Engineer: The target is a bacterial ArsR family transcriptional regulator.

Target sequence: MDQELAIEAFAALAQDSRLAIFRLLVREGPGGLPVGEISRQLSIVPSTLSGHLGVLKRARLLKSTRHKREIHYAANLGAMSDLLRFMLEDCCNGRVENCGEIVSLLKSG

Starting binder: SEREIIEKLIKFLKNPENRRKYKRYLERFFRRRGRRFSPEIRRAIRATIEEIDELIEEAERSLKNGDKKFKVYAVLLFGLFFLFSNSAS

Structure prediction before any mutation:
Amino acid sequence: MDQELAIEAFAALAQDSRLAIFRLLVREGPGGLPVGEISRQLSIVPSTLSGHLGVLKRARLLKSTRHKREIHYAANLGAMSDLLRFMLEDCCNGRVENCGEIVSLLKSG
Amino acid sequence: SEREIIEKLIKFLKNPENRRKYKRYLERFFRRRGRRFSPEIRRAIRATIEEIDELIEEAERSLKNGDKKFKVYAVLLFGLFFLFSNSAS
């Protein structure tokens, strides 16, 4: 995963509805949910939901599959694992002491 | 391991004083350098600050349950800090 893709992923999650959608799909697991069910559970009108799902899918945070006559969306946990690894490899080098300014800032108390 | 690192970071943020310091850091960084970021990234900073308590709780629950969802919450809690630190040149 490169930096540009990581930035796009964070931007996609940077809205309360999109974060709620993503967290719901993480809880549901690999099978995901059809669009209508996501709309009902989160009370997001379908036209708005479609836009949010598109943003999340473009950022590679969701996968879509056809299940009979419906499109199902599921969270792409592989992409999140890649993003976590990208963070930790560059920031922490495998150790929390190396997590840049967080550790430095909070130790100066 | 990644899990072990994330456990330490979450435990660190469970301390209310550390949480307040982290929130202040994000807010200060946003005020000083936020104009360099896209509107989406600026919204991501605000969302992290607003949701931080819930994200910490969910991450801790995931770590205790042994599922992989803690990776999601860790990215949401700390990913922006990492991006800011690397792009602050």

Analyst: All structures and binding outcomes here are computer predictions rather than measurements.

Engineer: Judge the binder's K71L variant: does binding to the target drop?

Analyst: Yes, predicted binding drops. K71, in the binder's fourth helix, hydrogen-bonds to the target's S81 and rests against S81 and L84. Leucine cannot make that bond, which may matter, but the variant has no reliable placement on the target to inspect. The starting design remains the running best.

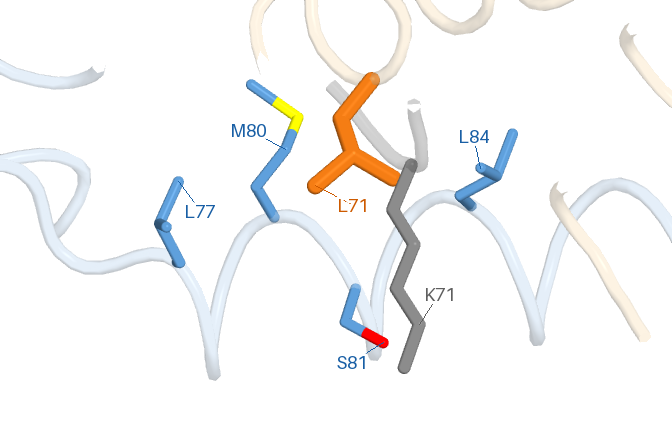
K71L near the target's L77, M80, S81 and L84, with the old side chain gray, the new one orange and target residues blue. These views use one predicted model apiece and draw its polar contacts as dashes; a bond that most other predictions lack is treated as absent in the text.

Engineer: Does K71Y make this a better or a worse binder?

Analyst: A worse one, as modelled, and again its placement is uncertain. Tyrosine can hydrogen-bond, but its rigid ring may be a poor substitute for lysine's flexible, charged reach toward the target's S81. K71 stays.

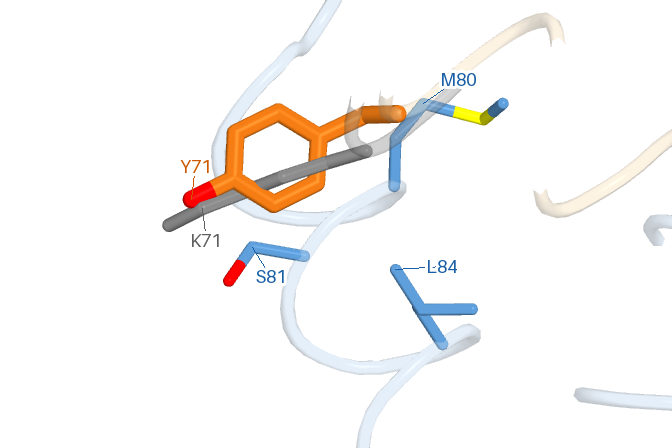
K71Y beside the target's M80, S81 and L84.

Engineer: If K69E were adopted, would it be worth keeping?

Analyst: Yes, predicted binding improves greatly. K69, also in the fourth helix, touches the target's V26, whereas glutamate forms salt bridges with its R23 and R27. Reversing the charge beside these arginines probably turns repulsion into attraction. The binder also shifts, bringing its A44, I45 and T48 against the target's F10, though its E51 loses a salt bridge to R23. This becomes the running best.

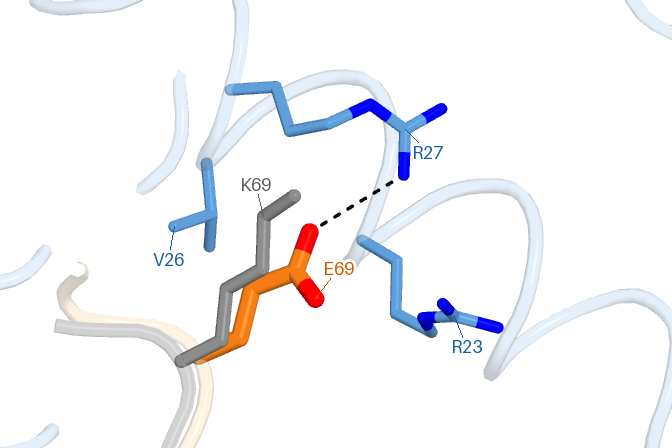
K69E with the target's R23, V26 and R27, the old binder overlaid on the new pose.

Engineer: Should K21R be avoided?

Analyst: Not necessarily; it is predicted to be neutral. K21, in the second helix, lies against the target's L106, while arginine finds no lasting partner. That contact appears dispensable, but with nothing gained, K21 stays.

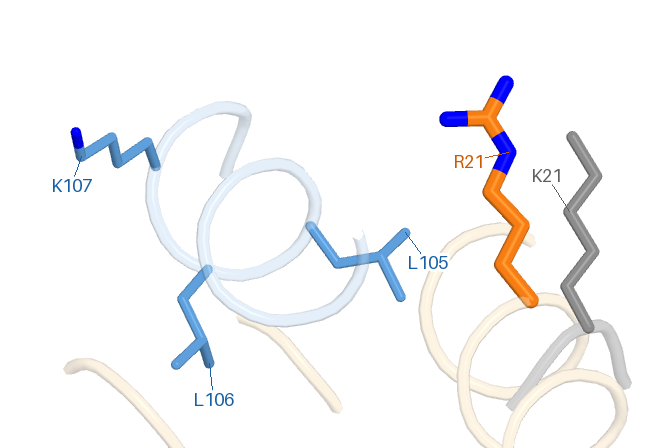
K21R near the target's L105, L106 and K107.

Engineer: Could E2Q/F12A/L76A weaken the interaction?

Analyst: Yes, it likely weakens it severely, and no dependable pose emerges. In the binder's first helix, E2 meets the target's L84, and F12 its V103 and L106. In the fourth, L76 nestles among the target's F10, L13, A14 and L19. The alanines plausibly strip too much hydrophobic surface, although no single mutation can be blamed. The set is dropped.

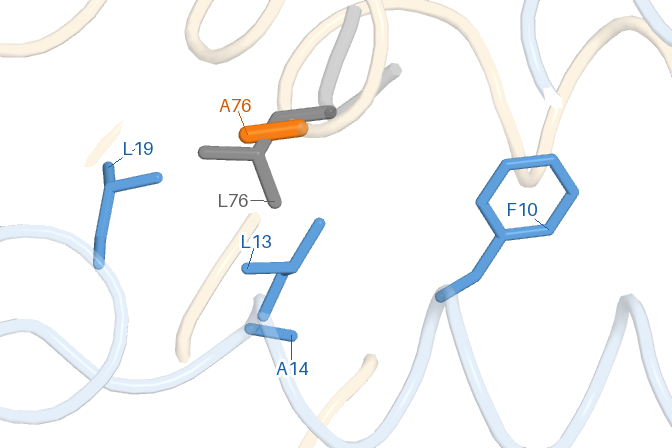
L76A among the target's F10, L13, A14 and L19.

Engineer: Is F82K better, worse or the same as the running best?

Analyst: Worse, by prediction. F82, late in the fourth helix, spreads across the target's Q3, A6, F86, M87, D90 and C91. Lysine makes a salt bridge with D90 but lets go of Q3, A6 and C91. The charge pair apparently cannot repay the loss of a broad ring, so F82 stays.

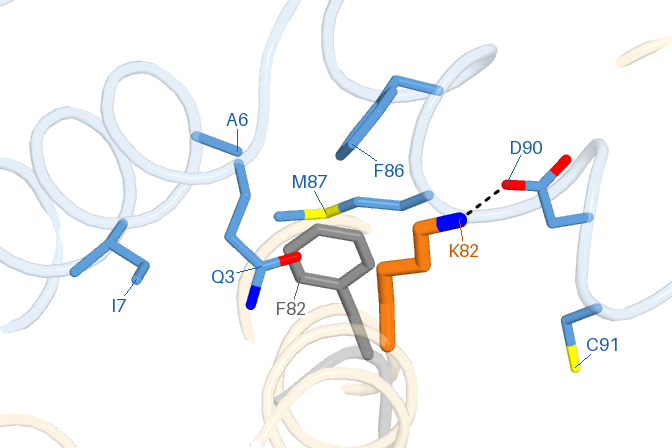
F82K with the target's Q3, A6, M87, D90 and C91.

Engineer: Judge F70W: does binding drop?

Analyst: No, computed binding holds steady. F70, in the fourth helix, has no consistent target contact, and the larger tryptophan reaches the target's L84. Meanwhile the binder's I6 loses L84, so the gain may be offset. The running best is unchanged.

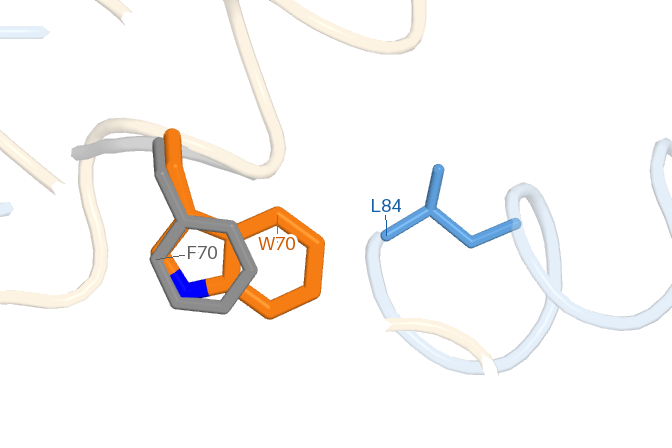
F70W beside the target's L84.

Engineer: Does L9R make a better or a worse binder?

Analyst: Neither; it is expected to stay comparable. L9, in the first helix, only grazes the target's L88, C99 and I102, and arginine similarly brushes L88, C91 and C99. Such loose contact may explain why a charge is tolerated. L9 is retained.

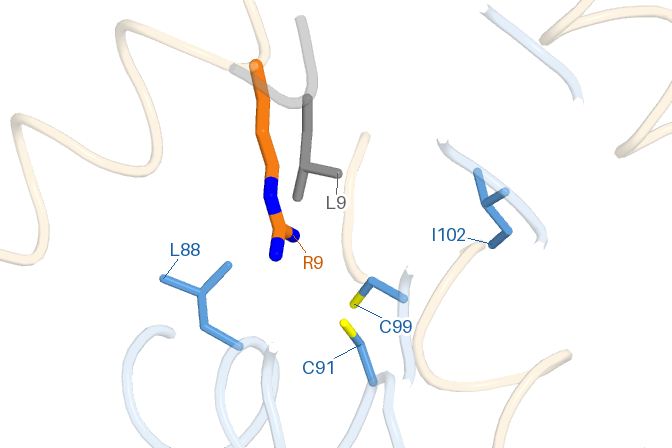
L9R near the target's L88, C91, C99 and I102.

Engineer: Would I6V be worth keeping?

Analyst: Not especially; predicted binding barely changes. I6, in the first helix, leans on the target's L84 and L88, while the shorter valine just skims L84. These contacts seem to contribute little, and the mutation is left out.

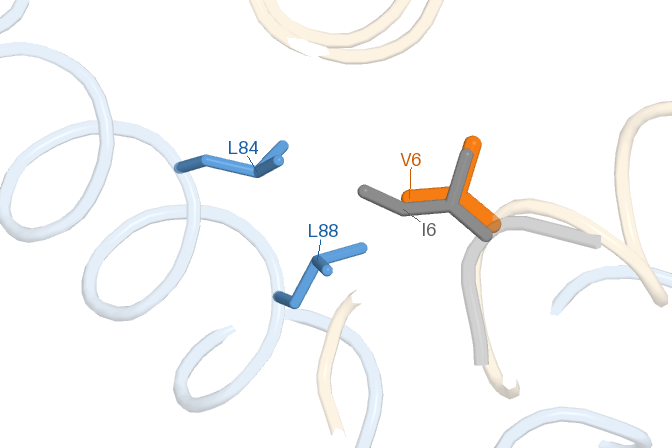
I6V next to the target's L84 and L88.

Engineer: Should F84Y be avoided?

Analyst: Yes, modelled binding drops. The binder's F84, in the fourth helix, has no stable target partner. Tyrosine reaches the target's I7, but the binder's V75 loses the target's L13 and M87, and its F82 loses Q3. The new contact may unsettle more valuable ones, so F84 stays.

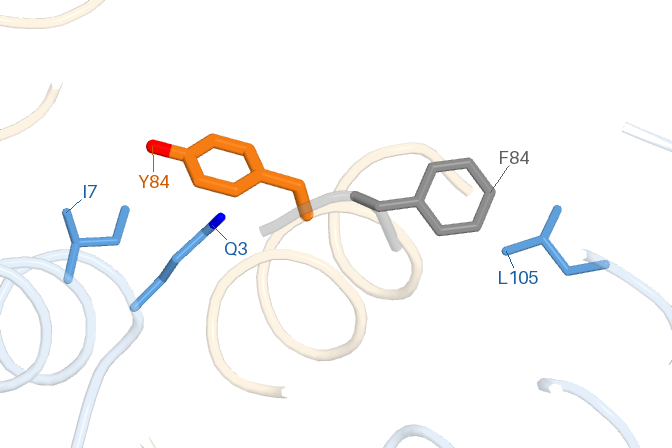
F84Y near the target's Q3, I7 and L105.

Engineer: Could F81K weaken the interaction?

Analyst: Yes, it likely does. F81, in the same helix, sits against the target's C91, I102 and L105. Lysine keeps the first two but loses L105, and the binder's neighboring F82 loses C91. A charged tip probably suits this nonpolar patch poorly. F81 is kept.

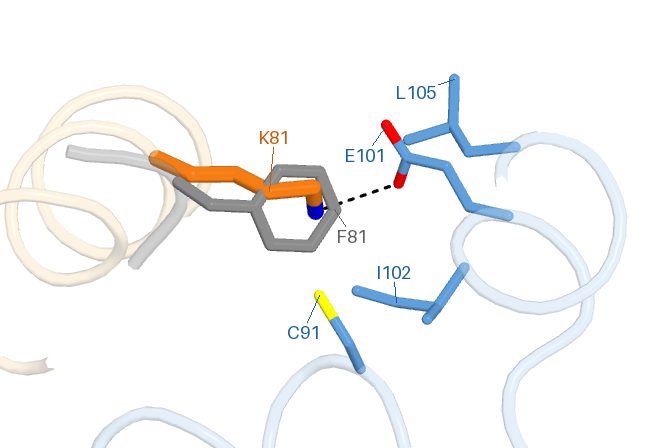
F81K with the target's C91, E101, I102 and L105.

Engineer: Is Y25W/F70W/V72I better, worse or the same as the running best?

Analyst: Better, in the prediction, and it becomes the running best. In the second helix, Y25 touches the target's L105, while tryptophan touches L106. W70 again reaches the target's L84. In the fourth helix, isoleucine keeps V72's contacts with the target's L13 and F22 and adds R23. The larger side chains may fill the interface more fully. F70W was neutral alone, which points toward the other mutations or the combination, without singling one out.

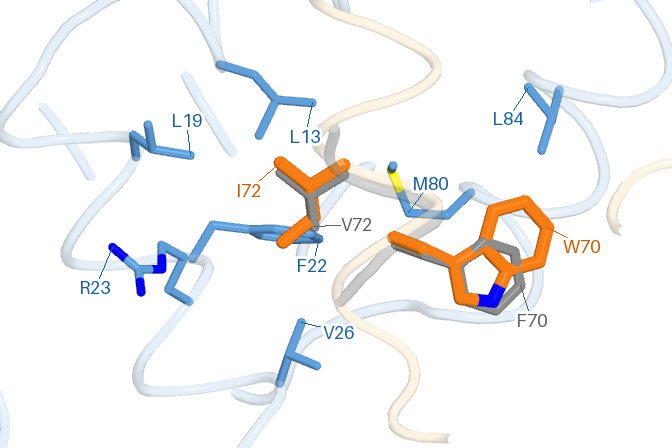
V72I and F70W with the target's L13, F22, R23 and L84.

Engineer: Judge L76F: does binding drop?

Analyst: Yes, predicted binding drops sharply. Phenylalanine meets the same target residues as leucine, F10, L13, A14 and L19, so the local contacts alone don't explain it. One possibility is that the rigid ring crowds a pocket that fits leucine. L76 stays.

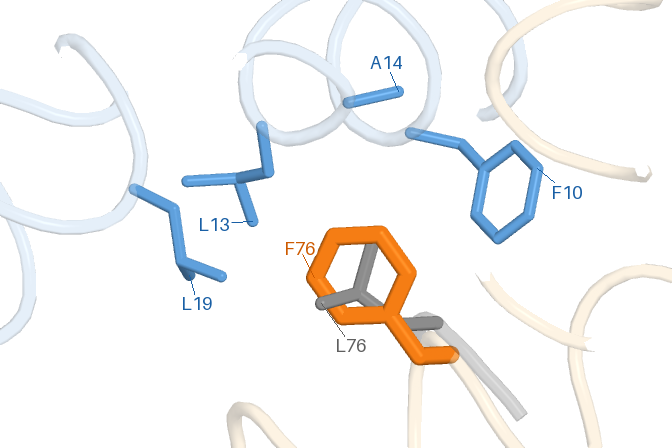
L76F among the target's F10, L13, A14 and L19.

Engineer: Does E2L make a better or a worse binder?

Analyst: Neither; computed binding stays comparable. E2, at the start of the first helix, touches the target's L84, R85 and L88. Leucine keeps these and adds S81, while the binder's I6 loses L84. This position seems tolerant of either chemistry, and E2 remains.

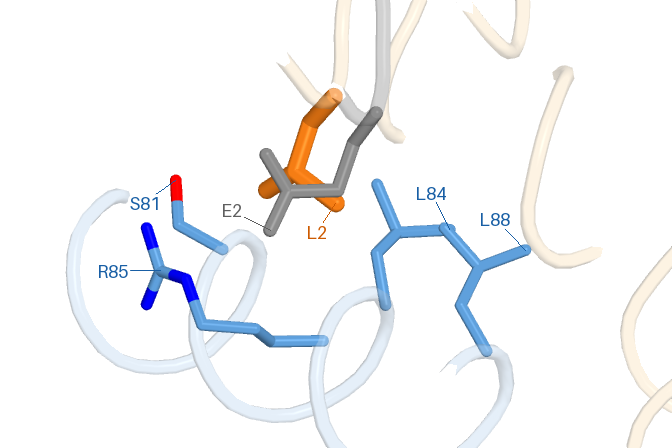
E2L beside the target's S81, L84, R85 and L88.

Engineer: Would I41P/I45Y/F82L be worth adopting?

Analyst: No, predicted binding declines steeply. In the third helix, I41 contacts the target's I7 and I45 its F10, and neither replacement holds on. Leucine at binder position 82 keeps the target's M87 and L88 but loses C91 and I102, and the whole binder shifts. Proline can distort a helix, tyrosine may be too bulky and leucine too small, but their effects cannot be separated. None is kept.

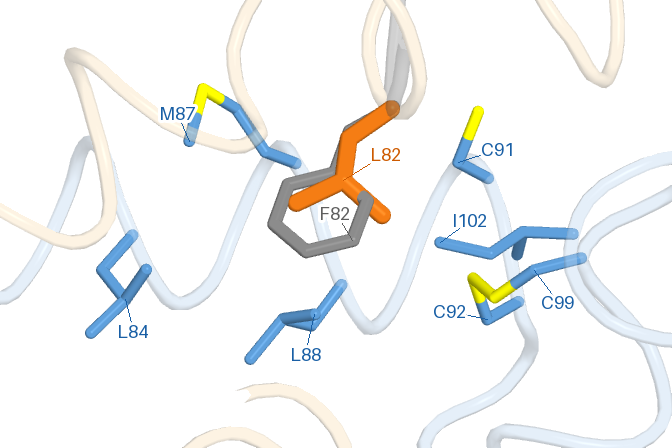
F82L near the target's M87, L88, C91 and I102.

Engineer: Should A44D/T48A/E58Q be avoided?

Analyst: Yes, binding is expected to drop. All lie in the third helix. A44 sits against the target's F10 and A11; aspartate instead meets A14 and Q15 and forms a salt bridge with R18. T48 brushes the target's F10 and A14, alanine only A14. Glutamine gives up E58's salt bridge to the target's R23. The losses at F10 and R23 may together outweigh the new charge pair. The running best stands.

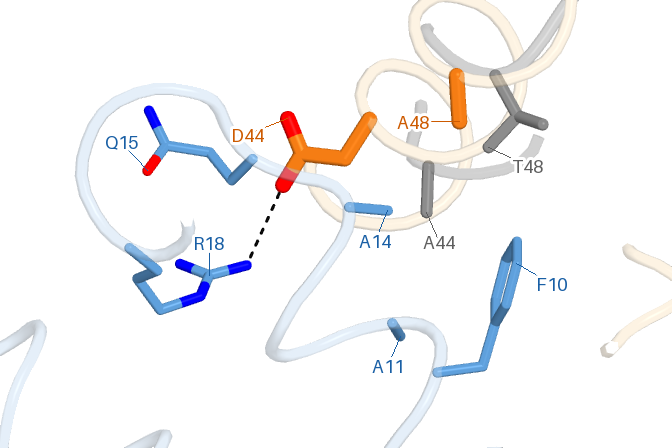
A44D and T48A with the target's F10, A11, A14, Q15 and R18.

Engineer: Could F82Y weaken the interaction?

Analyst: Unlikely; it is predicted to strengthen it. In the running best, F82 touches the target's M87, L88, C91 and I102. With tyrosine the pose shifts: the ring keeps M87 and C91, trades the others for Q3 and D90, and hydrogen-bonds to D90. Lysine also engaged D90 yet fared worse, suggesting that this site favors a polar tip carried on an aromatic ring. This becomes the running best.

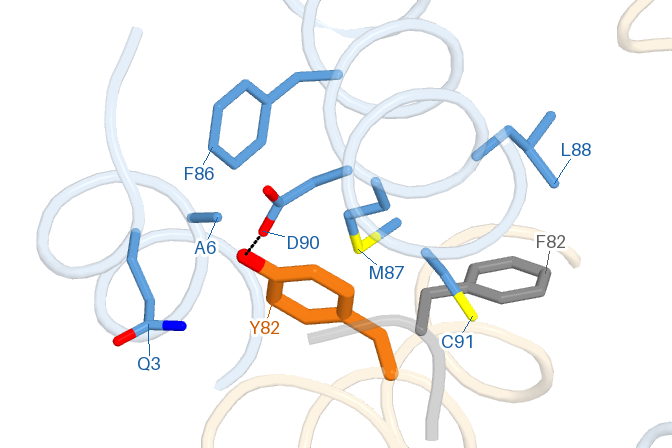
F82Y with the target's Q3, M87, D90 and C91.

Engineer: Is I72T better, worse or the same as the running best?

Analyst: Worse, as modelled. I72 now lies against the target's F22, R23, V26 and M80, whereas threonine reaches only L13 and F22. A smaller, more polar side chain probably covers this largely hydrophobic surface less well. I72 stays.

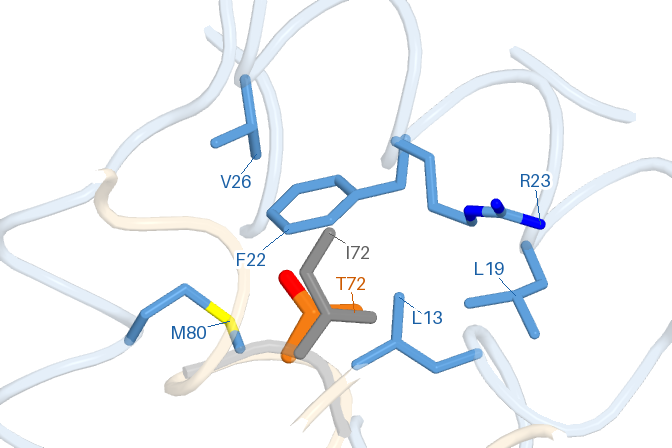
I72T among the target's L13, F22, R23, V26 and M80.

Engineer: Judge V75L: does binding drop?

Analyst: Yes, predicted binding drops. In the fourth helix, valine and leucine both touch the target's L13, M80, L83, L84 and M87, so the reason is not obvious. The extra bulk may nudge the binder, since its E58 loses the salt bridge to the target's R23 and its K71 loses M80. V75 stays.

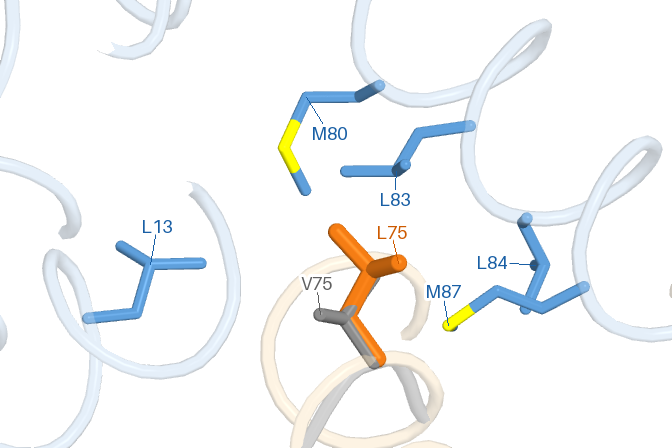
V75L among the target's L13, M80, L83, L84 and M87.

Engineer: Which design is best overall?

Analyst: The one carrying Y25W/K69E/F70W/V72I/F82Y. It is predicted to bind far better than the starting design, with a confidently modelled interface.

Final binder: SEREIIEKLIKFLKNPENRRKYKRWLERFFRRRGRRFSPEIRRAIRATIEEIDELIEEAERSLKNGDKEWKIYAVLLFGLFYLFSNSAS

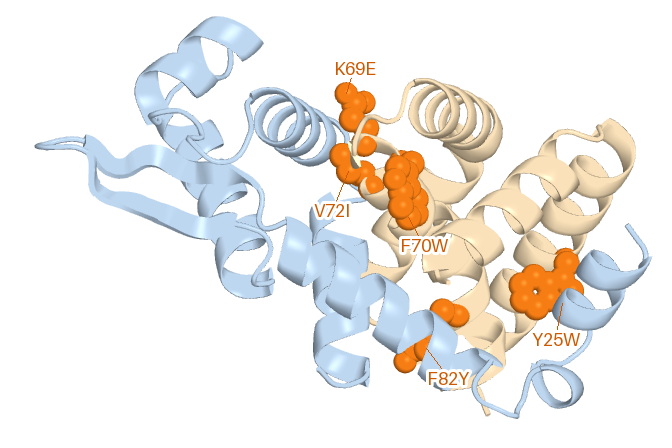
The final complex, with the target pale blue, the binder pale orange and side chains that differ from the start as orange spheres.

Engineer: What does this target want from a binder?

Analyst: The predictions favor a closely fitted hydrophobic fourth helix with polar partners around it. On the binder, that means isoleucine at 72 against the target's F22, V26 and M80, valine at 75 against L13, M80 and M87, leucine at 76 in the pocket by F10 and L19, and phenylalanine at 81 against C91 and I102. The binder's I41, A44 and I45 add nonpolar cover around the target's I7 and F10, though they were changed only in groups.

For the polar partners, the predictions favor glutamate at binder position 69 facing the target's R23 and R27, lysine at 71 bonding to S81, and tyrosine at 82 bonding to D90. Binder positions 2, 6, 9 and 21 look more forgiving.

They disfavor extra bulk at binder positions 75 and 76, threonine at 72, leucine or tyrosine at 71, tyrosine at 84, and lysine in place of the rings at 81 and 82. A new salt bridge appears most useful when it does not cost hydrophobic fit.